# Interface mutations in a nanobody designed against a COQ10 START domain protein

The starting design was a 122-residue nanobody (VHH) modelled against the coenzyme Q-binding protein COQ10 START domain-containing protein of Amnimonas aquatica.

Target sequence: MPRMLLLACLAALPAAWMPAAWSSDWALRKQDSERDIRVYQRDRDDSAYDDLYAVTHMPGSVAQVEAVLADVPAMPEWASRVTHARVLKRQSSEAWIYMQYKLPYPFRARDAVVRLRRSQDDGAVTIRSQSVSGWIAAQPERLRMTNMQTTWKLSPAGGNQVRVELWGSGEPGGLKIAAGKVR

Starting nanobody: QVQLVESGGGSVQPGESLRLSCQASGRISKLNMIAWYRQAPGKQRELVARIINTTSTYYGDSAWGRFTISRDNTRNTVYLQMTSLNVEDTAVYYCNGIRFSPFLPDLIYEYWGRGTQVTVSS

Here is the predicted structure of the unmutated complex.
Amino acid sequence: MPRMLLLACLAALPAAWMPAAWSSDWALRKQDSERDIRVYQRDRDDSAYDDLYAVTHMPGSVAQVEAVLADVPAMPEWASRVTHARVLKRQSSEAWIYMQYKLPYPFRARDAVVRLRRSQDDGAVTIRSQSVSGWIAAQPERLRMTNMQTTWKLSPAGGNQVRVELWGSGEPGGLKIAAGKVR
Amino acid sequence: QVQLVESGGGSVQPGESLRLSCQASGRISKLNMIAWYRQAPGKQRELVARIINTTSTYYGDSAWGRFTISRDNTRNTVYLQMTSLNVEDTAVYYCNGIRFSPFLPDLIYEYWGRGTQVTVSS
């Protein structure tokens, strides 16, 4: 199924060489030519976090690809580090979702509550995601992610393909380790 | 793309010290974890030491009490100070860096150096 290949592959790509074709401060950091996936970062001198841009093309319609993203409880099936996801509320073109994810040992697991806002123009769908507070109490086992935003754009790309783009930015704070031994 | 380059390896006698360096082409302050691994002939790669942020350190059993990992963000370098070396420390030593994306849960960048040889023999 395209949904499992698209989202899992974006998350697990190996490092790639950097071409000079992107001269606007974006640098290619990961590439999978077989799946047509490219991941770029733009350096930020004032932050520990770079901006993220990722792009891929996949077969199907915008509606089909959006349906995979909108099936929030199924995220663990295609995003290997997502351990739980559920919808807290839907209202008009907005939704609030809760997500939990694991990181490799020794990092603490994470969670987030995000507000999604959907818009559509000329057959393209844009989903803006922003972390929010006040919905679910933080848990001691997980680090609550804050101050993040992402934008997904799904647009027709000709030839029965969809261009899937993702931008990410923010200041989510530092990483912390799980409780463990210190020698 | 971040590249990690190790240096400081060489041949020494038992009981002597070496300091390994790992220099990054990008800013090491943006790596979430930096580690030294080693692989001796015929053995699996093992964790020697790691540092998270600037102060959270961990040492493998073979390194505890003898080795110190540190990082200098202004020189863009991570060090492994090794003291009281013995023959069992003979290995290729690798620098490893990990960076997580907060925006895509499964996106992890992992970087490895080419390694530097440490040989301890009398």

All structures and effects were computed, and none was measured in a laboratory. Numbering is sequential along each chain, not by an antibody scheme, and residues belong to the nanobody unless marked as the target's.

CDR3 made most of the starting contacts. Phe103 lay against target strand residues Leu52, Met148, Thr150, Gly168 and Ser169, while Phe100 met target Leu103, Pro104, Phe107 and Leu175. Met33, Arg50 and Ile52 gathered around the target's Pro106–Phe107 loop. Arg27, Lys30 and Arg99 formed salt bridges to an acidic patch comprising target Asp43, Asp45 and Asp50. Each variant was compared with its parent, the best design at that point.

## CDR3 on the target's strands and hydrophobic loop

The predicted affinity of the Phe103Leu/Leu107His variant came out far behind the parent's. Phe103 had covered the target strands, and Leu107 had rested against target Lys30. The variant could not be placed reliably, so its contacts were unknown. Less nonpolar surface at either position was a possible cause.

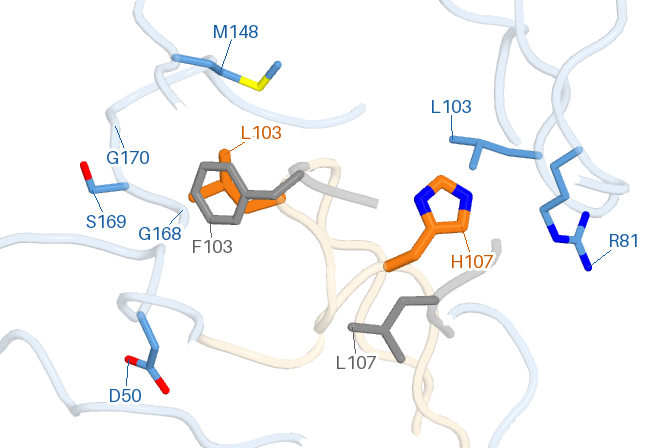
Phe103Leu and Leu107His laid onto the parent's pose near target Asp50, Arg81 and Met148, with old side chains gray, new ones orange and target residues blue. Only one of the repeated predictions is pictured each time, with dashes for its possible hydrogen bonds; a bond that most other predictions lack is treated as absent in the text.

Arg50Gln/Phe100Ala/Phe103Ile was expected to weaken the complex greatly. It removed both rings from the middle of CDR3, along with the arginine that had leaned on target Pro106, and no dependable binding mode emerged. Alanine probably could not span the hydrophobic surface beneath Phe100, although the mutations were not separated.

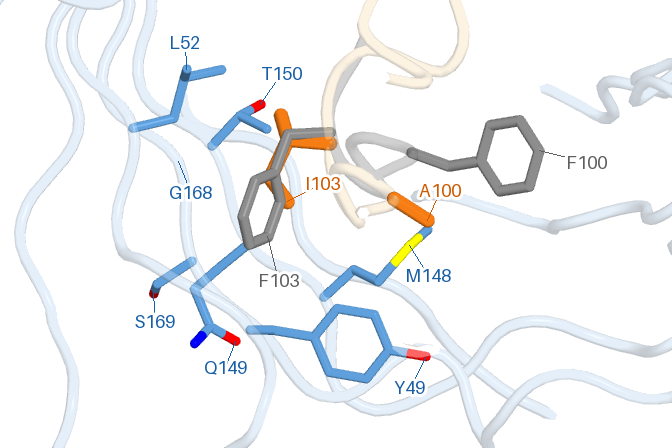
Phe103Ile and Phe100Ala with target Tyr49, Leu52, Met148 and Thr150.

With Asn32Met/Pro105Tyr, predicted binding went down. In the parent, Asn32 touched target Leu175 and Pro105 touched target Tyr101. The variant's placement was uncertain. Exchanging a rigid proline for a bulky tyrosine may have altered the shape of CDR3.

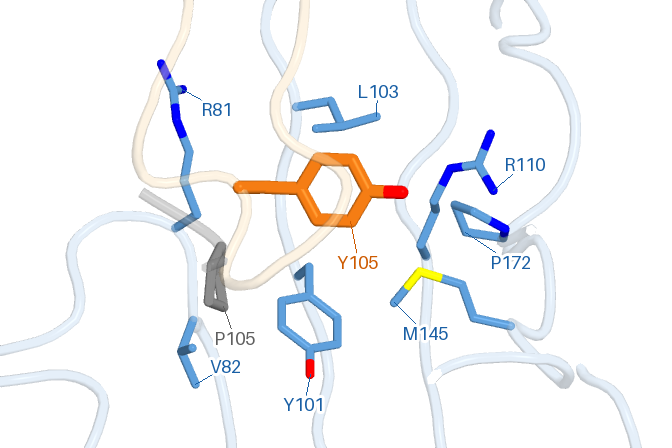
Pro105Tyr with target Arg81, Tyr101 and Leu103.

## CDR1, CDR2 and the flanks of CDR3

Computed affinity following Arg27Ile/Asn53Ser/Tyr58Val turned out lower. Arg27 had formed a salt bridge with target Asp45, whereas Asn53 and Tyr58 had only grazed target Leu175 and Arg183, respectively. Loss of the positive charge was the simplest interpretation, but there was no trustworthy structure to check it against.

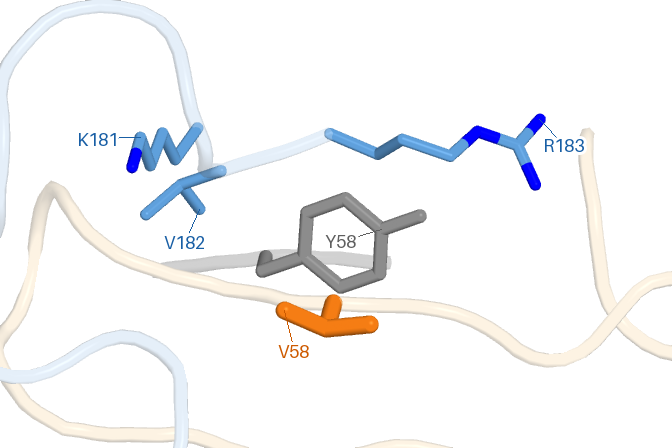
Tyr58Val with target Lys181, Val182 and Arg183.

Modelling estimated that Phe103Met/Ile108Val diminished binding. Ile108 had contacted target Arg81 and Pro104, and its backbone had hydrogen-bonded to target Lys30. The new contacts could not be assigned. Both mutations preserved hydrophobicity, suggesting that size or shape also mattered at one or both sites.

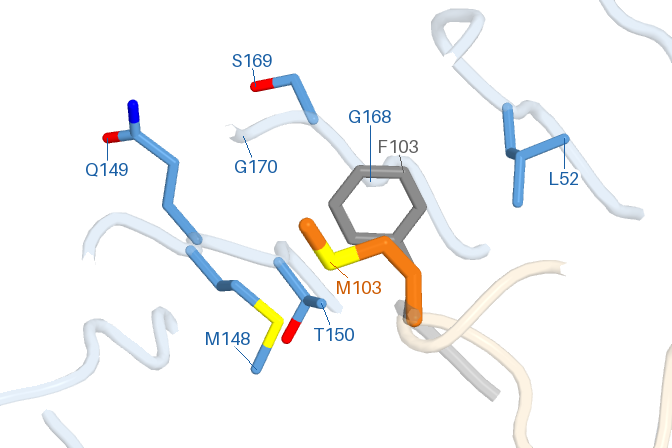
Phe103Met with target Leu52, Met148, Thr150 and Ser169.

Set against the parent, Asn53Asp/Thr54Leu/Asp106Glu came out ahead in predicted affinity. The nanobody shifted on the target. Asp53 formed a salt bridge with target Arg110, and Leu54 reached target Ile177, where threonine had lacked a stable partner. Glu106 retained contact with target Ala11 and Arg81 and a hydrogen bond to the target Ser80 backbone, but gave up aspartate's other interactions. Leu104 left target Leu166, and Tyr109 no longer lay against target Gln41.

The new CDR2 contacts plausibly outweighed these losses, though no mutation was tested alone. All three were carried forward.

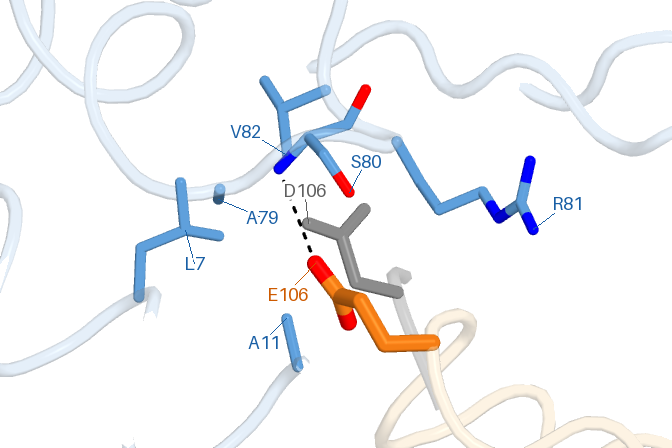
Asp106Glu with target Ala11, Ala79, Ser80 and Arg81.

Asn32Gln/Met33Ala was expected to strengthen the complex. In the shifted parent, Asn32 touched target Phe107. The longer glutamine kept this contact, added target Tyr49 and hydrogen-bonded to the backbone of target Ala48. Ala33 stayed against target Phe107 but released target Pro106, which Ile98 now met. Leu104 also gained target Val39, and Pro105 gained target Leu103.

A longer amide beside a smaller neighbour may have let the surfaces settle closer together. Both mutations were retained.

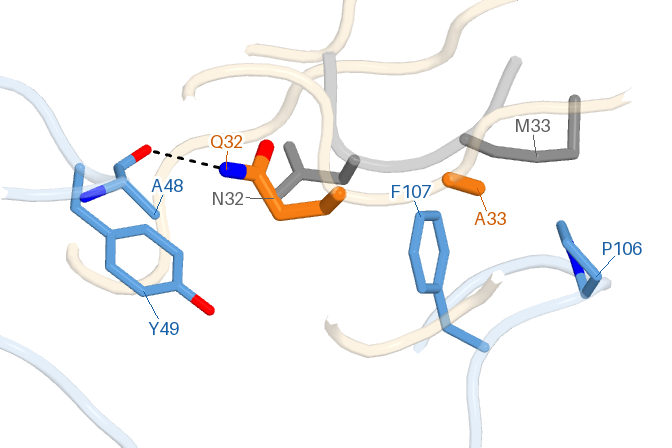
Asn32Gln and Met33Ala with target Ala48, Tyr49, Pro106 and Phe107.

With Ser29Phe/Gln32Lys/Leu104Ala, modelled binding went down. Phe29 lay against target Ser47 and Ala48, where serine had made little contact, and Lys32 reproduced the interactions of glutamine. Ala104, however, lost target Val39 and scarcely reached target Leu52. The salt bridge from Arg27 to target Asp43 also disappeared, as did the contacts of Leu54 with target Ala48 and Ile98 with target Pro106. The added ring apparently did not compensate for these losses.

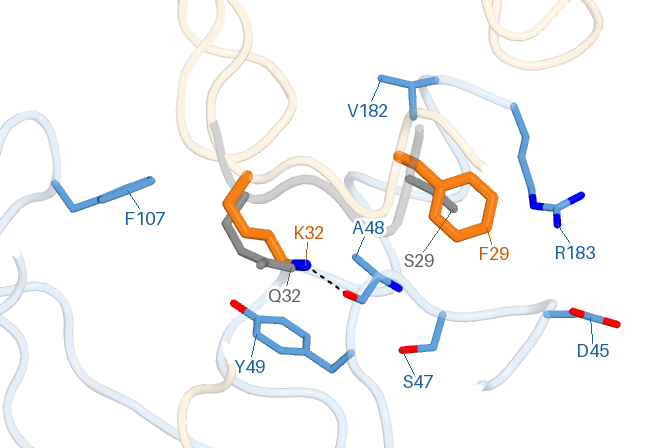
Gln32Lys and Ser29Phe with target Ser47, Ala48, Tyr49 and Phe107.

## The centre of CDR3 and its neighbours

Predicted affinity following Ser101Asn/Phe103Tyr/Ile108Arg turned out essentially unchanged. Ser101 had only brushed the target, whereas Asn101 hydrogen-bonded to target Gln41 and the backbone of target Asp50 and Asp51, and rested on target Leu52. Tyr103 occupied the phenylalanine site and added hydrogen bonds to the backbone of target Gln149 and Ser169, while Asp53 gained target Leu175. Arg108 largely lost isoleucine's contact with target Pro104.

Gains and losses may have cancelled, or the new hydrogen bonds may only have repaid the cost of removing water from polar groups. The parent was kept.

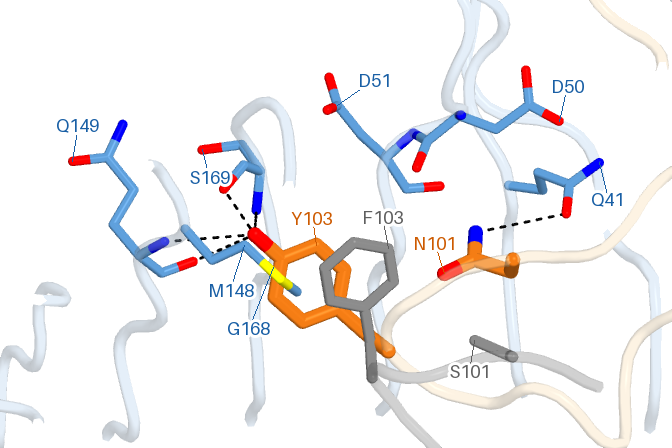
Phe103Tyr and Ser101Asn with target Gln41, Asp50, Asp51, Gln149 and Ser169.

The model estimated that Asp53Tyr/Leu54Ile/Phe103Asp sharply diminished binding, and it found no convincing arrangement of the chains. The mutations removed the charge paired with target Arg110, reshaped the side chain touching target Ala48 and Leu175, and replaced the ring over target Leu52 and Met148 with a carboxylate. Burying a charge on that largely nonpolar surface would probably be costly.

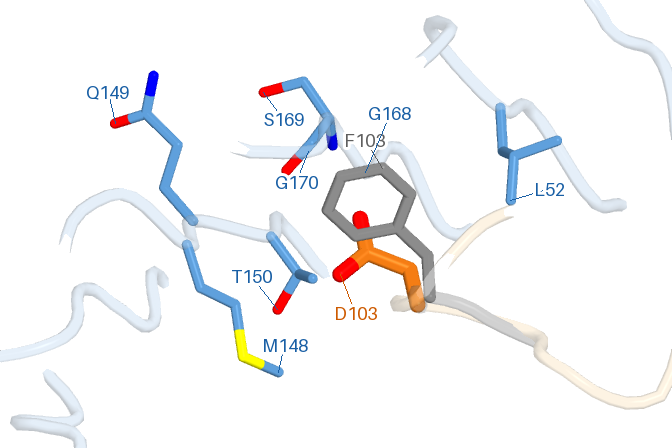
Phe103Asp with target Leu52, Met148, Gly168 and Ser169.

The computed affinity of Gln32Tyr/Ile98Leu/Ser101Phe fell far behind the parent's. Gln32 had bonded to the target Ala48 backbone, Ile98 had contacted target Pro106 and Phe107, and Ser101 had sat near target Gln41 and Leu52. Two added rings may have crowded the interface, but the structure was too uncertain to show this.

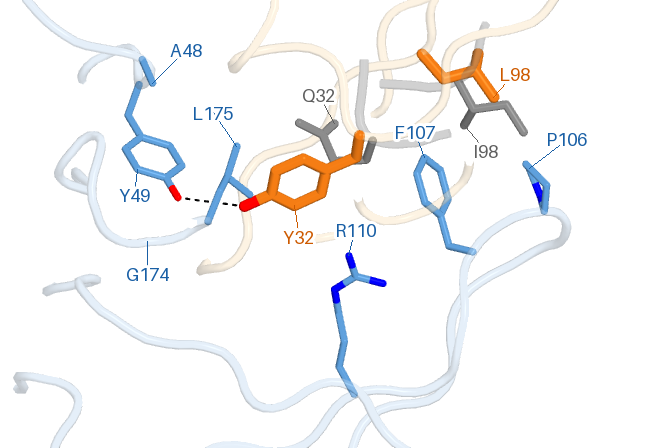
Gln32Tyr and Ile98Leu with target Ala48, Tyr49, Pro106 and Phe107.

Phe100Lys/Pro102Ile/Leu107Phe was expected to weaken the complex severely. In the parent, Phe100 met target Leu103 and Phe107, Pro102 met target Tyr49 and Pro172, and Leu107 met target Lys30 and Gln41. The variant had no reliable orientation. Lysine seemed poorly suited to the hydrophobic site at position 100, although the other mutations could have contributed.

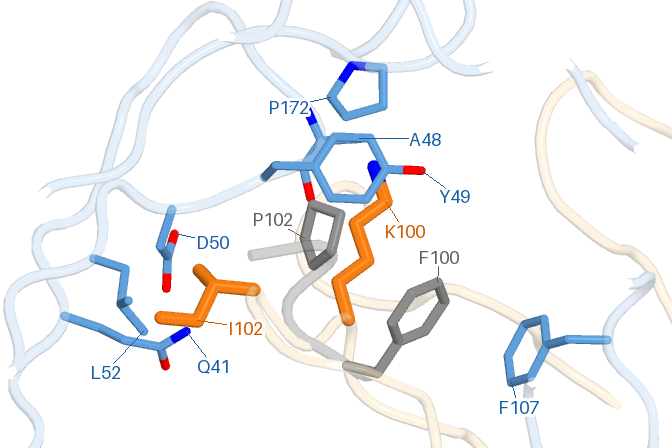
Pro102Ile and Phe100Lys laid onto the parent's pose, with target Tyr49, Phe107 and Pro172.

With Phe100Ile/Ser101Asn/Pro102Ile, predicted binding went up by a large margin. Ile100 kept target Phe107 and traded target Leu103 for Pro104. Ile102 left target Tyr49 and reached target Leu103 and Arg110 while retaining target Pro172. Between them, Asn101 replaced serine's marginal contacts with hydrogen bonds to target Gln41 and the target Asp51 backbone, and lay against target Leu52. Arg99 gained a salt bridge to target Asp43, and Leu107 exchanged target Gln41 for Arg29.

All three mutations were carried forward. Ser101Asn had already appeared in a neutral variant and Pro102Ile in a much poorer one, so the benefit seemed to depend on the accompanying residues, perhaps including a nonpolar side chain at position 100.

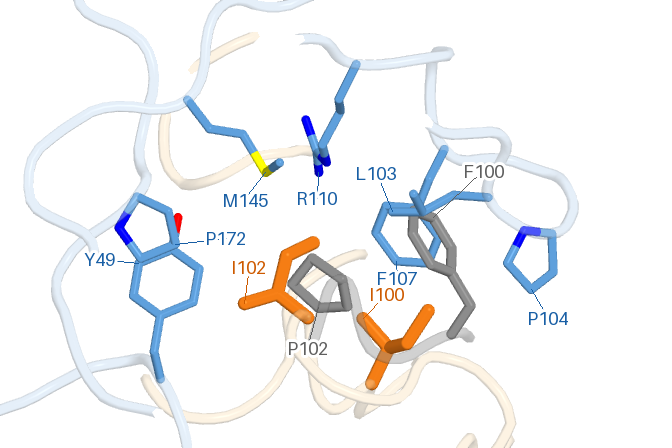
Pro102Ile and Phe100Ile with target Leu103, Pro104, Phe107, Arg110 and Pro172.

## Around target Arg81, Gln41 and the acidic patch

Modelled affinity following Ala33Leu/Leu107Pro turned out much lower. Leu33 touched target Pro106 as well as Phe107, while Pro107 left target Arg29 and Lys30 for target Arg81, Leu103 and Pro104. The nanobody moved, and Ile108 gained target Phe107. However, Arg27 lost its salt bridge to target Asp43, Leu54 lost target Ala48, and Ile98 lost target Pro106. Either renewed bulk at position 33 or proline's backbone restriction could have disturbed the fit.

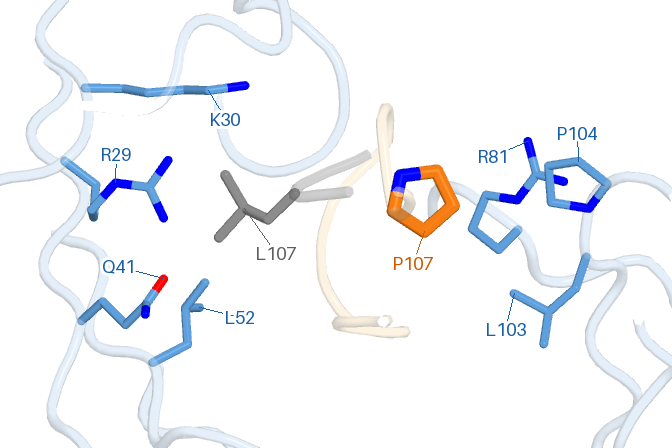
Leu107Pro with target Arg29, Lys30, Arg81, Leu103 and Pro104.

Thr57Ile/Pro105Arg/Glu106Phe was estimated to diminish binding greatly. Pro105 had nestled against target Arg81, Leu103 and Pro104, but arginine found no lasting partner. Phe106 touched target Arg81 and Leu103 at the expense of glutamate's salt bridge to target Arg81 and hydrogen bond to target Ser80. Ile57 lost a faint contact with target residues 178–180.

Although Arg50 gained target Tyr105, Asn101 lost its hydrogen bonds and Ile98 left target Pro106. A more positive, less constrained loop probably suited the surroundings of target Arg81 poorly.

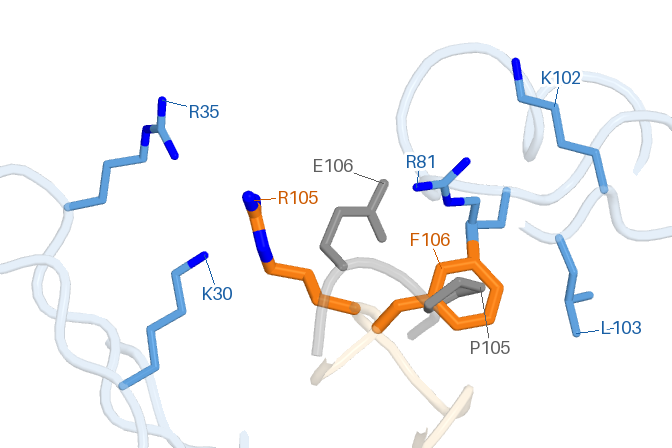
Pro105Arg and Glu106Phe, with the parent laid onto the new pose, near target Lys30, Arg81 and Leu103.

In predicted affinity, Arg27Asn/Thr57Asn/Asn101Tyr came out far behind the parent. Neither new asparagine held a target contact, so the salt bridges from position 27 to target Asp43 and Asp45 were gone. Tyr101 leaned on target Gln41 without asparagine's hydrogen bonds. Lys30 lost its bridge to target Asp43, Asp53 left target Leu143, Ile102 traded target Arg110 for Met148, and Arg50 gained target Tyr105. The thinning of the polar network was the likeliest explanation.

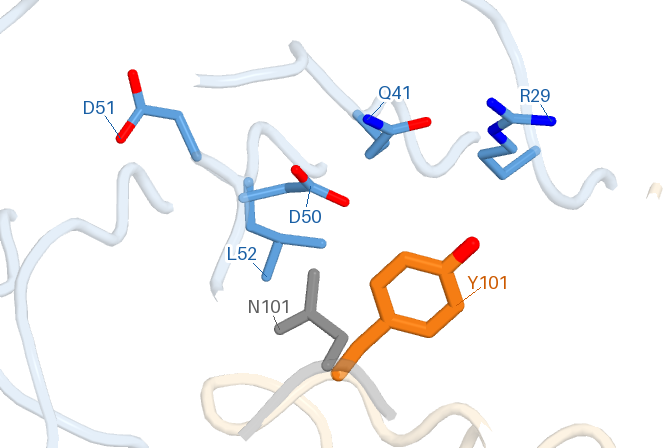
Asn101Tyr with target Gln41, Asp50, Asp51 and Leu52.

Leu54Asp/Glu106Asp was expected to weaken the complex. Leu54 had rested on target Ala48 and Tyr49, whereas aspartate only skimmed target Leu175. Asp106 preserved the salt bridge to target Arg81 but lacked the hydrogen bond to target Ser80. Asp53 again left target Leu143, and Arg50 gained target Tyr105. Lost hydrophobic contact, a shorter acidic side chain or both could have accounted for the decline.

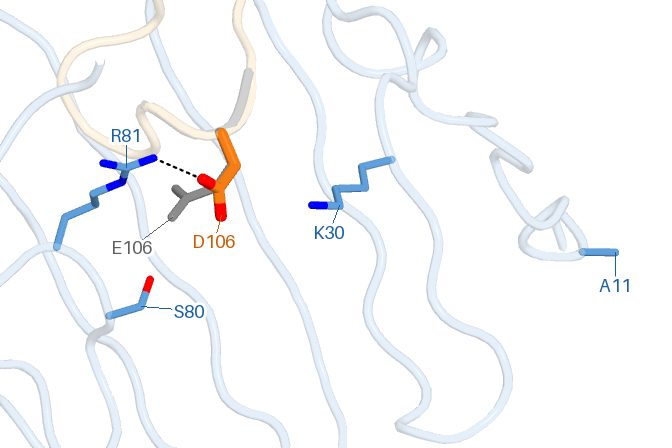
Glu106Asp with target Ala11, Lys30, Ser80 and Arg81.

## The interface as a whole

The best design was the Phe100Ile/Ser101Asn/Pro102Ile variant, which also inherited Asn32Gln, Met33Ala, Asn53Asp, Thr54Leu and Asp106Glu. Its interface was modelled with confidence, and its predicted binding far exceeded that of the starting design.

Final nanobody: QVQLVESGGGSVQPGESLRLSCQASGRISKLQAIAWYRQAPGKQRELVARIIDLTSTYYGDSAWGRFTISRDNTRNTVYLQMTSLNVEDTAVYYCNGIRINIFLPELIYEYWGRGTQVTVSS

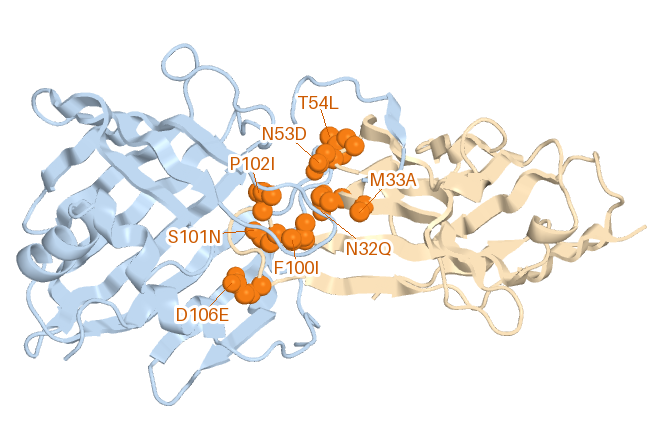
The whole final complex, with the target pale blue, the nanobody pale orange and side chains that differ from the start as orange spheres.

Because mutations were always combined, the preferences at individual positions remained inferences. The predictions favored a largely hydrophobic CDR3, with an aromatic ring at position 103 over target Leu52 and Met148 and leucines at 104 and 107 on nearby target strands. Isoleucines at 98, 100, 102 and 108, together with Pro105, lined the target's Leu103–Phe107 loop. A small residue at 33 and a nonpolar one at 54 complemented this surface.

Among polar contacts, the predictions favored Arg27, Lys30 and Arg99 facing the target's acidic patch, Asp53 paired with target Arg110, and Glu106 paired with target Arg81. They also favored amides at 32 and 101 that could hydrogen-bond to the target backbone. They disfavored variants with a nonaromatic residue at 103, alanine or lysine at 100, a ring at 101, or a replacement for Arg27, Leu104, Pro105 or Leu107.